A binder at this site on the DUF2493 domain-containing protein from Chloracidobacterium sp. faced two kinds of chemistry side by side: a helical stretch mixing charged and small nonpolar side chains, and neighboring strands bearing a tryptophan and several valines. Mutations were tried against this surface in a 112-residue nanobody, each variant being built on the best design so far, the current lead. All structures and effects described here came from computation, and none was measured experimentally.

Target sequence: MKMMISGSRTIDSYELLDTAVTESGWEPTEILSGGASGVDTLAEQYAEQHGLPVTVFRPNWALHKRGAGHRRNEEMVIACDVLVALWDGNSRGTAQAVEFARRQGKDVYVKVARP

Starting nanobody: EVQLVESGGGLVQAGGSLRLSCVASGIPELSNITAWYRQPPGNERDWVATIISDFILYADSVKGRFTVSRDNAKNTLYLQMNSLEPEDTATYYCWDILLEIWGQGTLVTVSS

The predicted pose of the binder on its target:
């Protein structure tokens, strides 16, 4: 089971991420990370602590310019089985990733964290 | 010009119910990512709920009492508020996250 973990850049709590994965009820066998700071870094840490492989999806700024982050997130959604999102209630990037995942028929768990 | 207009506010006794509406004008429709906020008298604006397409998130203080729904044909977002308490007294705003526009607000007063 490939789990995409994504979230707002303002979230830096590993414990929140760990809780969100537990609450989802899914047991990942691989972690997909966007390679950015914040939740993406915590997702890679989660994979390391649980002995899971991680696949990092980096934006192609040369090809997509301003849309590279959005395109990278869409590639991750297509590749994943489930999405766990840590969301501050305001981040547009995370909200758009959740919306795309729902349109692709993926199961989504959202953990809301107010800073 | 794009505007969000809230309505349905008023005075209600504790334990009562109200339904708020938010209608978009000046554009063909609300975005798929919209939210309700409230501002109690003398306090800061506080998050109530967000809808992302068909996925809905609620603040802990309103879970089980408030329900968000959407009518795409009417370009309208709703907030159904049940089991109202005096601390729910506030001006309620809708917020379109993708368009970054706020409504003007509608006042809800819950009396003891």

Residues were numbered sequentially along each chain, not by an antibody scheme. In the starting model, the binder's N32 and I33 (CDR1), I52 (CDR2) and L98 (CDR3) lay against the target's helical residues A95, Q96, V98 and E99. Binder W47, T50, F55, L57 and I97 covered target strand residues W87, V110 and V112, while binder D54 and E100 formed salt bridges with target R102 and R92, respectively.

F55->E likely disfavored complex formation, according to the model. The CDR2 phenylalanine had rested on target R102 and V110, whereas the glutamate variant could not be placed reliably. Although a carboxylate might have paired with the arginine, it was presumably a poor substitute for a nonpolar ring beside the valine. The starting design remained the lead.

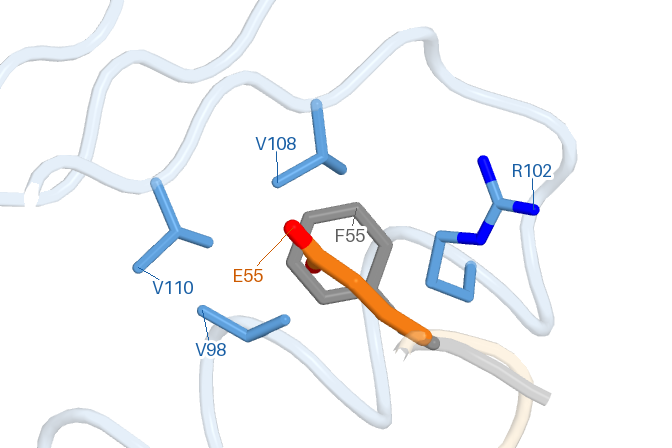
F55->E laid onto the earlier design's pose, with the old side chain in gray, the new one in orange and target V98, R102, V108 and V110 in blue. Here and below, any dashes link polar atoms that lie close in one sampled model; the description keeps to bonds found in a majority of the models.

Introduced into the current lead, I97->K produced a predicted loss in binding to the target. The CDR3 isoleucine had contacted target W87, and no dependable binding geometry emerged with lysine. The cost of partly burying a charge near the indole was a plausible cause, and I97 was kept.

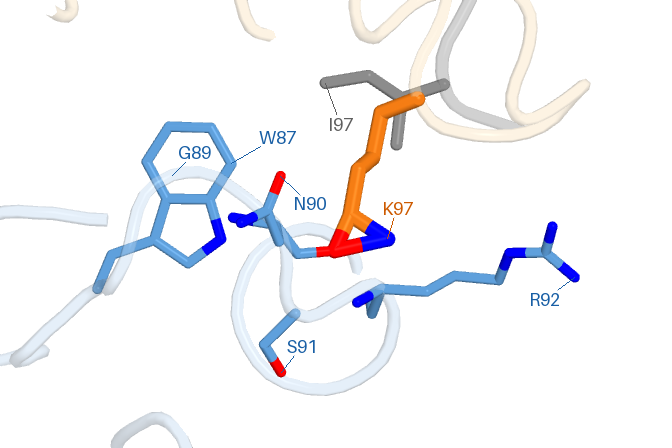
I97->K near target W87, G89, N90, S91 and R92.

Applied to this binder, I52->F was predicted to be beneficial for binding the target. Phenylalanine preserved this CDR2 position's contacts with target A95, V98 and E99 and also reached W87, suggesting that the larger ring spanned the space between helix and strand. Elsewhere, binder Y37 gained a hydrogen bond to target N90, and binder S53 bonded to target E99 through backbone and side chain. Binder I33, F55 and I97 lost contact with target Q96, V110 and W87, respectively. This variant became the lead.

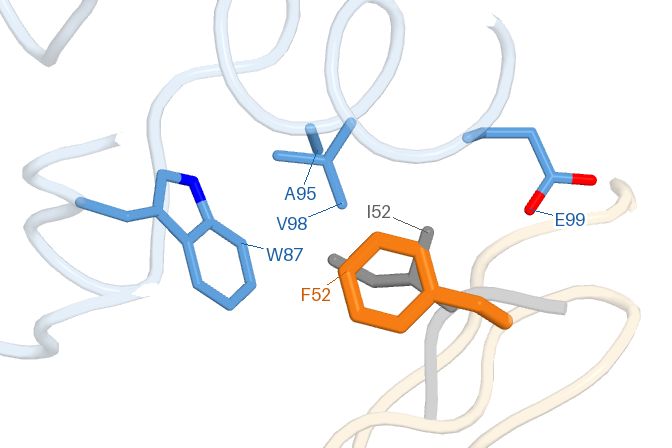
I52->F with target W87, A95, V98 and E99.

For the F55->Y + L57->M variant, the predicted affinity declined sharply. In the lead, binder F55 lay against target V98 and R102, and binder L57 against target W87 and V110. The variant had no trustworthy modelled arrangement. Either an added hydroxyl or a more flexible chain could have disturbed this largely nonpolar patch, and neither mutation was retained.

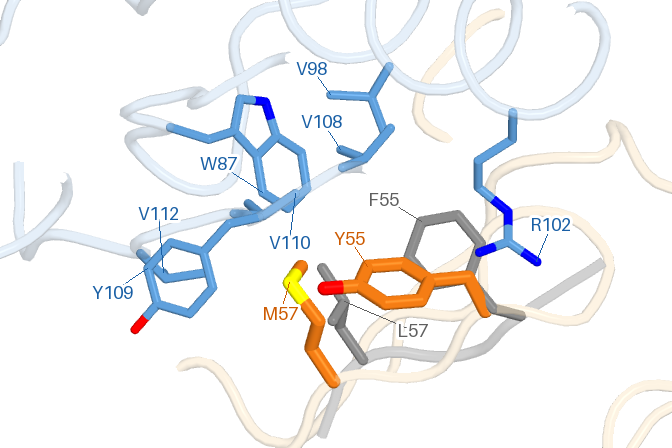
F55->Y + L57->M among target residues including W87, V98, R102 and V110.

Introduced into this binder, I33->L was an improvement for modelled binding. The CDR1 isoleucine had touched target A95 and E99, and leucine added Q96, perhaps because moving the branch point outward suited the helical surface. Binder S53 and L98 gained packing against target E99 and Q96, respectively. The hydrogen bonds from binder Y37 and the S53 backbone disappeared, as did the contact of binder T50 with target W87. L33 was carried forward.

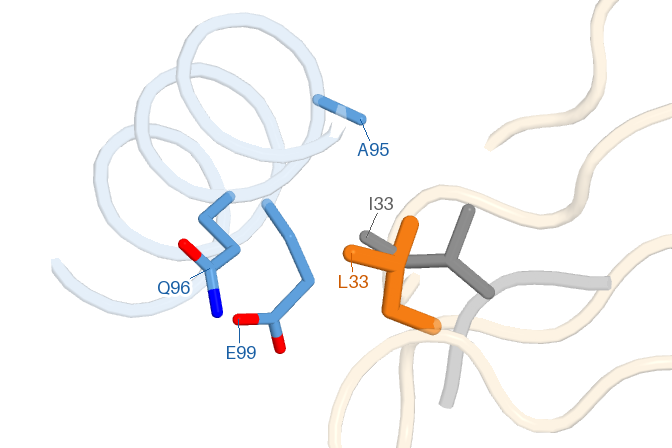
I33->L beside target A95, Q96 and E99.

F55->L + E100->D likely favored complex formation in the model. At binder position 55, contacts with target V98, R102 and V110 narrowed to R102 alone, while in CDR3 the shorter aspartate preserved both the packing and the salt bridge with target R92. Binder F52 gained contact with target E99, and the backbone of binder L98 formed a hydrogen bond to R92. Smaller side chains may have let the loops settle closer, although neither mutation could be credited separately. Both entered the lead.

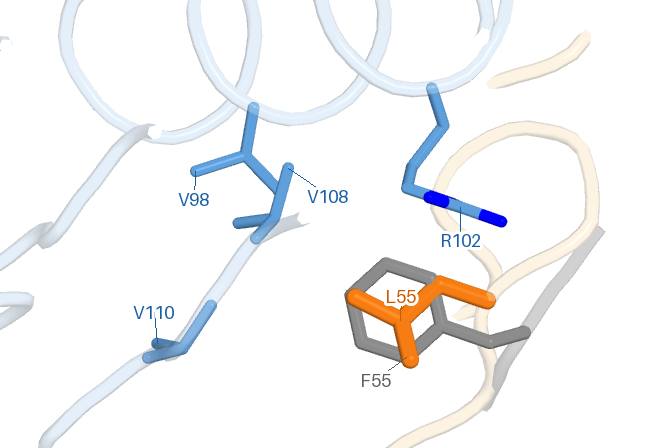
F55->L with target V98, R102, V108 and V110.

Introduced into the current lead, N32->K + S53->V produced no appreciable net change in predicted binding. Binder N32 had leaned on target E99, which lysine only grazed despite its complementary charge. Valine extended the reach of binder position 53 from target E99 to R102 as well, but binder F52 lost its E99 contact. Gains and losses may have cancelled, and the lead was unchanged.

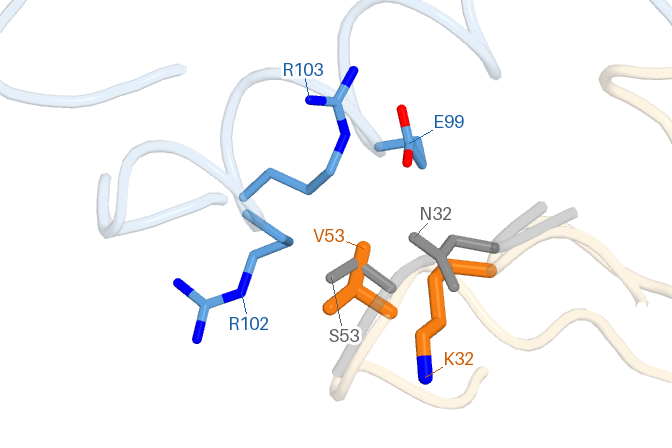
N32->K + S53->V near target E99, R102 and R103.

Applied to this binder, S53->V + W95->T was predicted to benefit binding. Where serine had met only target E99, valine lay against E99, R102 and R103, probably using the aliphatic stems of these charged residues. In CDR3, binder W95 had rested on target R92, whereas threonine made no persistent contact, and the backbone bond from binder L98 to R92 was lost. Because V53 had also appeared in the preceding neutral pair, the gain could not be assigned to it alone. Both mutations were adopted.

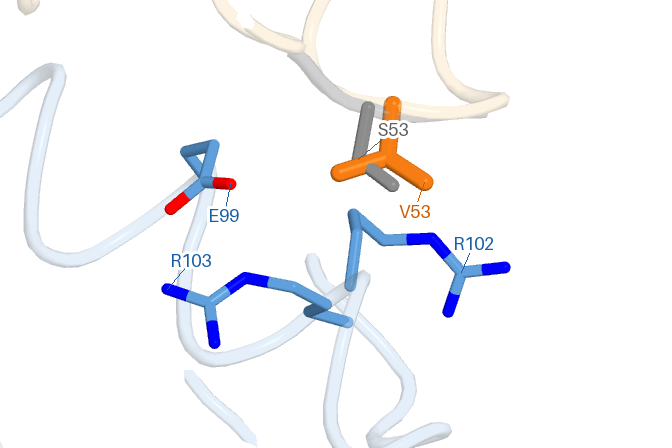
S53->V with target E99, R102 and R103.

For the F52->K + D54->R variant, the computed affinity fell steeply. Binder F52 had contacted target W87, A95, V98 and E99, and binder D54 had paired with target R102. The variant could not be positioned with confidence. It put a charge in place of a well-packed ring and turned an attractive ion pair into a potentially repulsive one, either of which might explain the result. It was discarded.

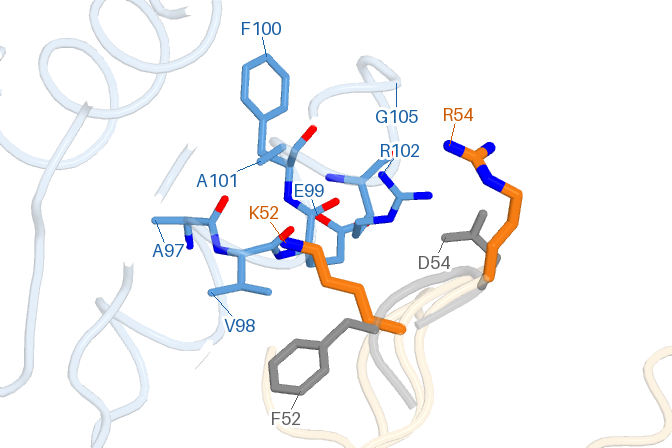
F52->K + D54->R laid onto the earlier design's pose, near target residues including V98, E99 and R102.

Introduced into this binder, N32->R + I97->W was a major setback for predicted binding. Binder position 32 exchanged its contact with target E99 for one with R103, bringing like charges together. Tryptophan retained the packing and backbone hydrogen bond that binder I97 now made with target R92, and added contacts with target N90 and A95. Repulsion, or strain from the bulky indole, may have outweighed the added surface. The lead stayed as it was.

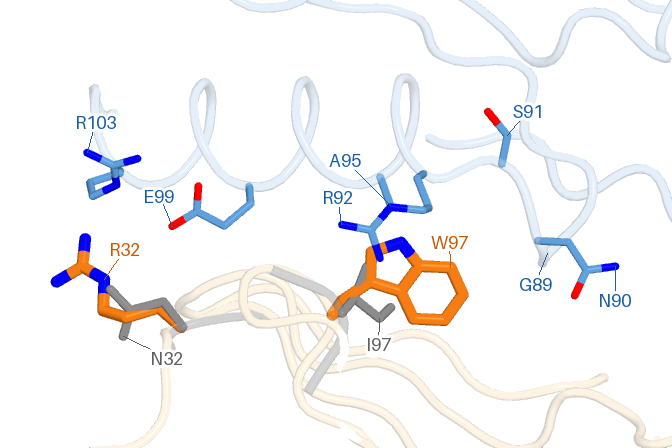
N32->R + I97->W among target residues including N90, R92, A95, E99 and R103.

F52->T was expected to disfavor complex formation strongly. With the ring that had linked target W87 to A95, V98 and E99 removed, the model gave no reliable complex. Threonine was probably too small and polar to fill that space, and F52 was retained.

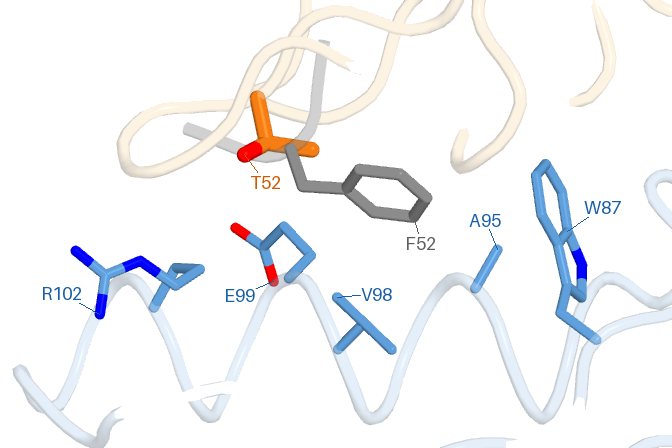
F52->T laid onto the earlier design's pose, with target W87, A95, V98, E99 and R102.

Introduced into the current lead, L98->Q produced essentially no change in computed binding. The CDR3 leucine had packed against target Q96 and E99. Glutamine instead hydrogen-bonded to both, and its backbone bonded to target R92. The new polar bonds may only have repaid the lost packing and the cost of removing water from the amide. The lead kept L98.

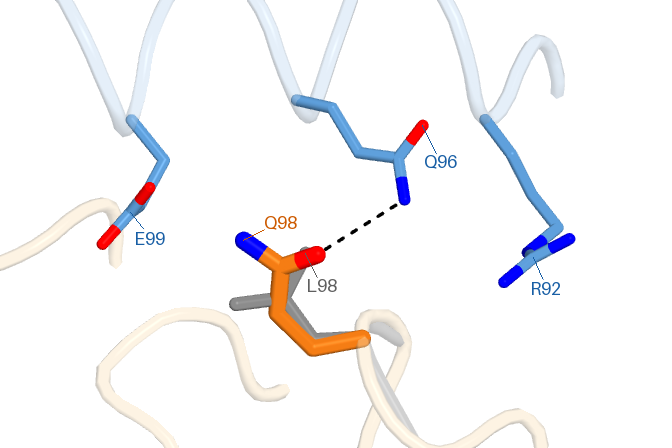
L98->Q beside target R92, Q96 and E99.

Applied to this binder, L98->Y + D100->L was predicted to be highly detrimental to binding. Tyrosine touched and hydrogen-bonded to target E99 but gave up the contact with Q96. Binder D100, which by this stage lay against target R92 without a salt bridge, gave way to a leucine that also touched R92, while binder I97 lost its backbone bond to that arginine. Losing this bond and a nearby negative charge may have contributed, as may the bulk of tyrosine. Neither mutation was kept.

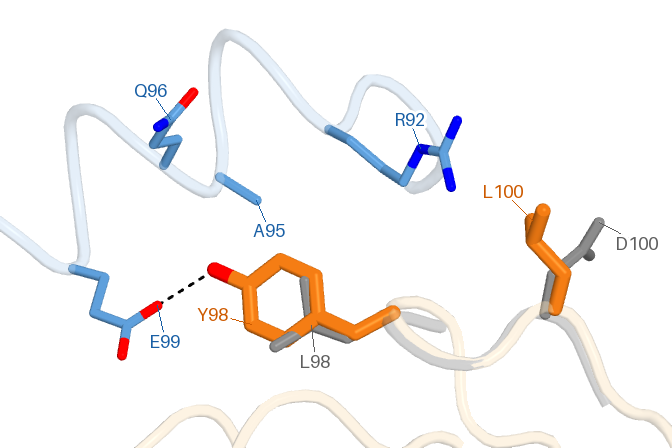
L98->Y + D100->L, with the old binder laid onto the new pose, near target R92, A95, Q96 and E99.

For the L57->Q variant, the modelled affinity dropped markedly. The CDR2 leucine had covered target V110, and the variant's placement was uncertain. A valine side chain offers an amide no hydrogen-bonding partner, which may explain why the exchange tolerated at binder position 98 was costly here. L57 remained.

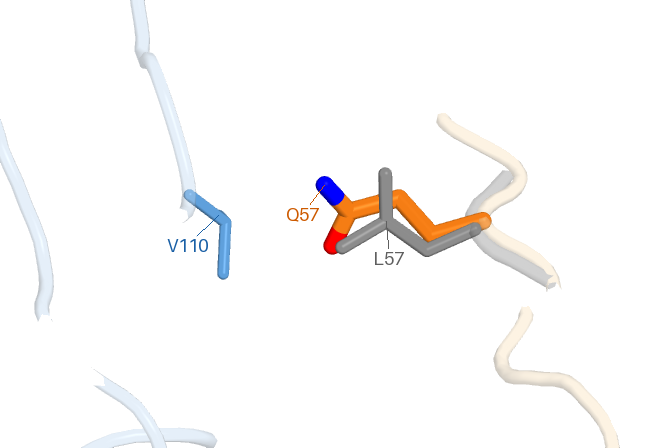
L57->Q laid onto the earlier design's pose, beside target V110.

Introduced into this binder, L55->Y + L98->F was a large setback for expected binding. Binder L55 had contacted target R102 and V108, and binder L98 target Q96 and E99, but no well-defined complex was obtained with the aromatic pair. Crowding was a possible cause, consistent with the earlier tyrosine-containing variants, although no aromatic substitution at either position was tested alone. Both leucines were kept.

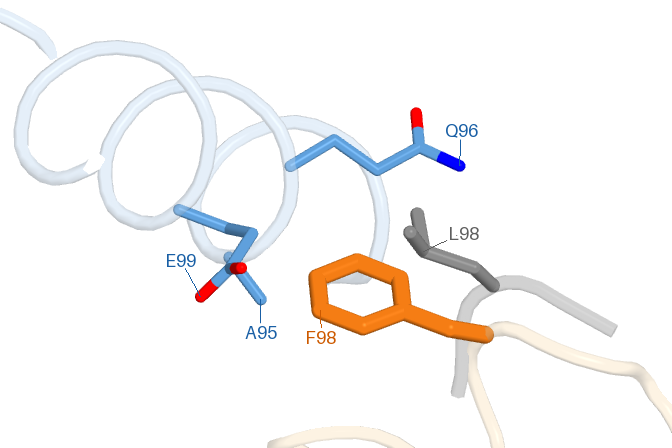
L98->F with target A95, Q96 and E99.

F52->L likely disfavored complex formation, by a wide predicted margin. Phenylalanine had engaged target W87, A95, V98 and E99, whereas the leucine variant lacked a credible bound arrangement. Taken with the isoleucine, threonine and lysine variants, this suggested that the position needed the reach or flat face of a ring as well as hydrophobicity. The mutation was not adopted.

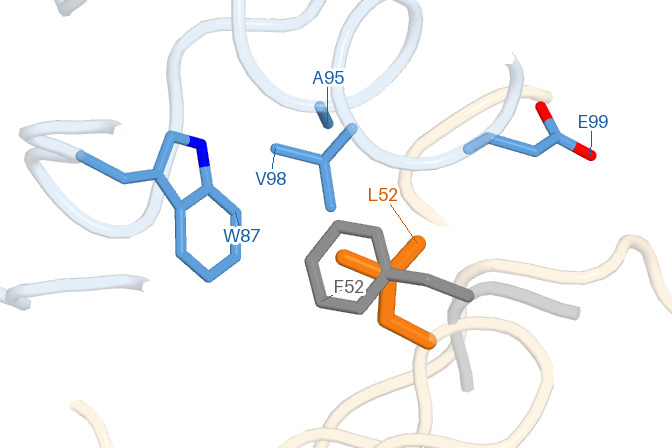
F52->L near target W87, A95, V98 and E99.

The best design overall carried I33->L + I52->F + S53->V + F55->L + W95->T + E100->D. It was predicted to bind far better than the starting nanobody, and its interface was modelled with confidence.

Final nanobody: EVQLVESGGGLVQAGGSLRLSCVASGIPELSNLTAWYRQPPGNERDWVATIFVDLILYADSVKGRFTVSRDNAKNTLYLQMNSLEPEDTATYYCTDILLDIWGQGTLVTVSS

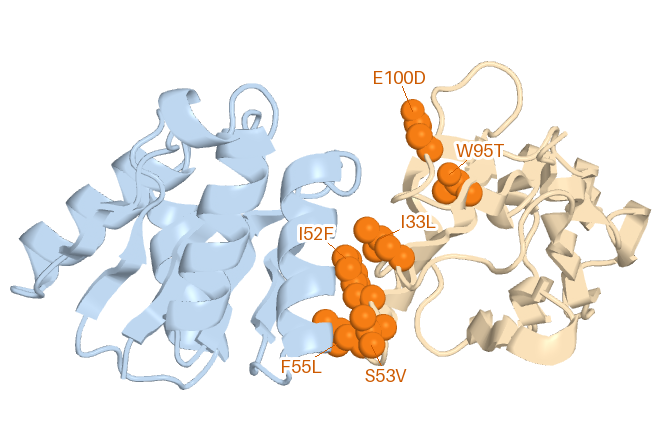
The whole final complex, with the target in pale blue, the binder in pale orange and the side chains that differ from the start as orange spheres.

For this target, the predictions favored a nonpolar center built on phenylalanine at binder position 52, bridging target W87 and the helical A95, V98 and E99. Around it they favored moderately sized aliphatic side chains: binder L33 against the helix, L57 on target V110 and, with support only from paired mutations, V53 and L55 along target R102. Binder position 98, facing target Q96 and E99, accepted leucine or glutamine. The framework also took part, though it was never varied, with binder W47 on target W87, G89 and V112 and binder Y37 hydrogen-bonded to the G89 backbone.

At the edges, the favored designs kept acidic residues by the target's arginines, with binder D54 paired to R102 and binder D100 beside R92, which the backbone of binder I97 also engaged. The predictions argued against smaller side chains at binder position 52, glutamate at 55, glutamine at 57 and lysine at 97. Less directly, paired mutations argued against arginine near target R102 or R103, removal of the acid at binder position 100, and tyrosine at 55 or bulky aromatics at 97 and 98.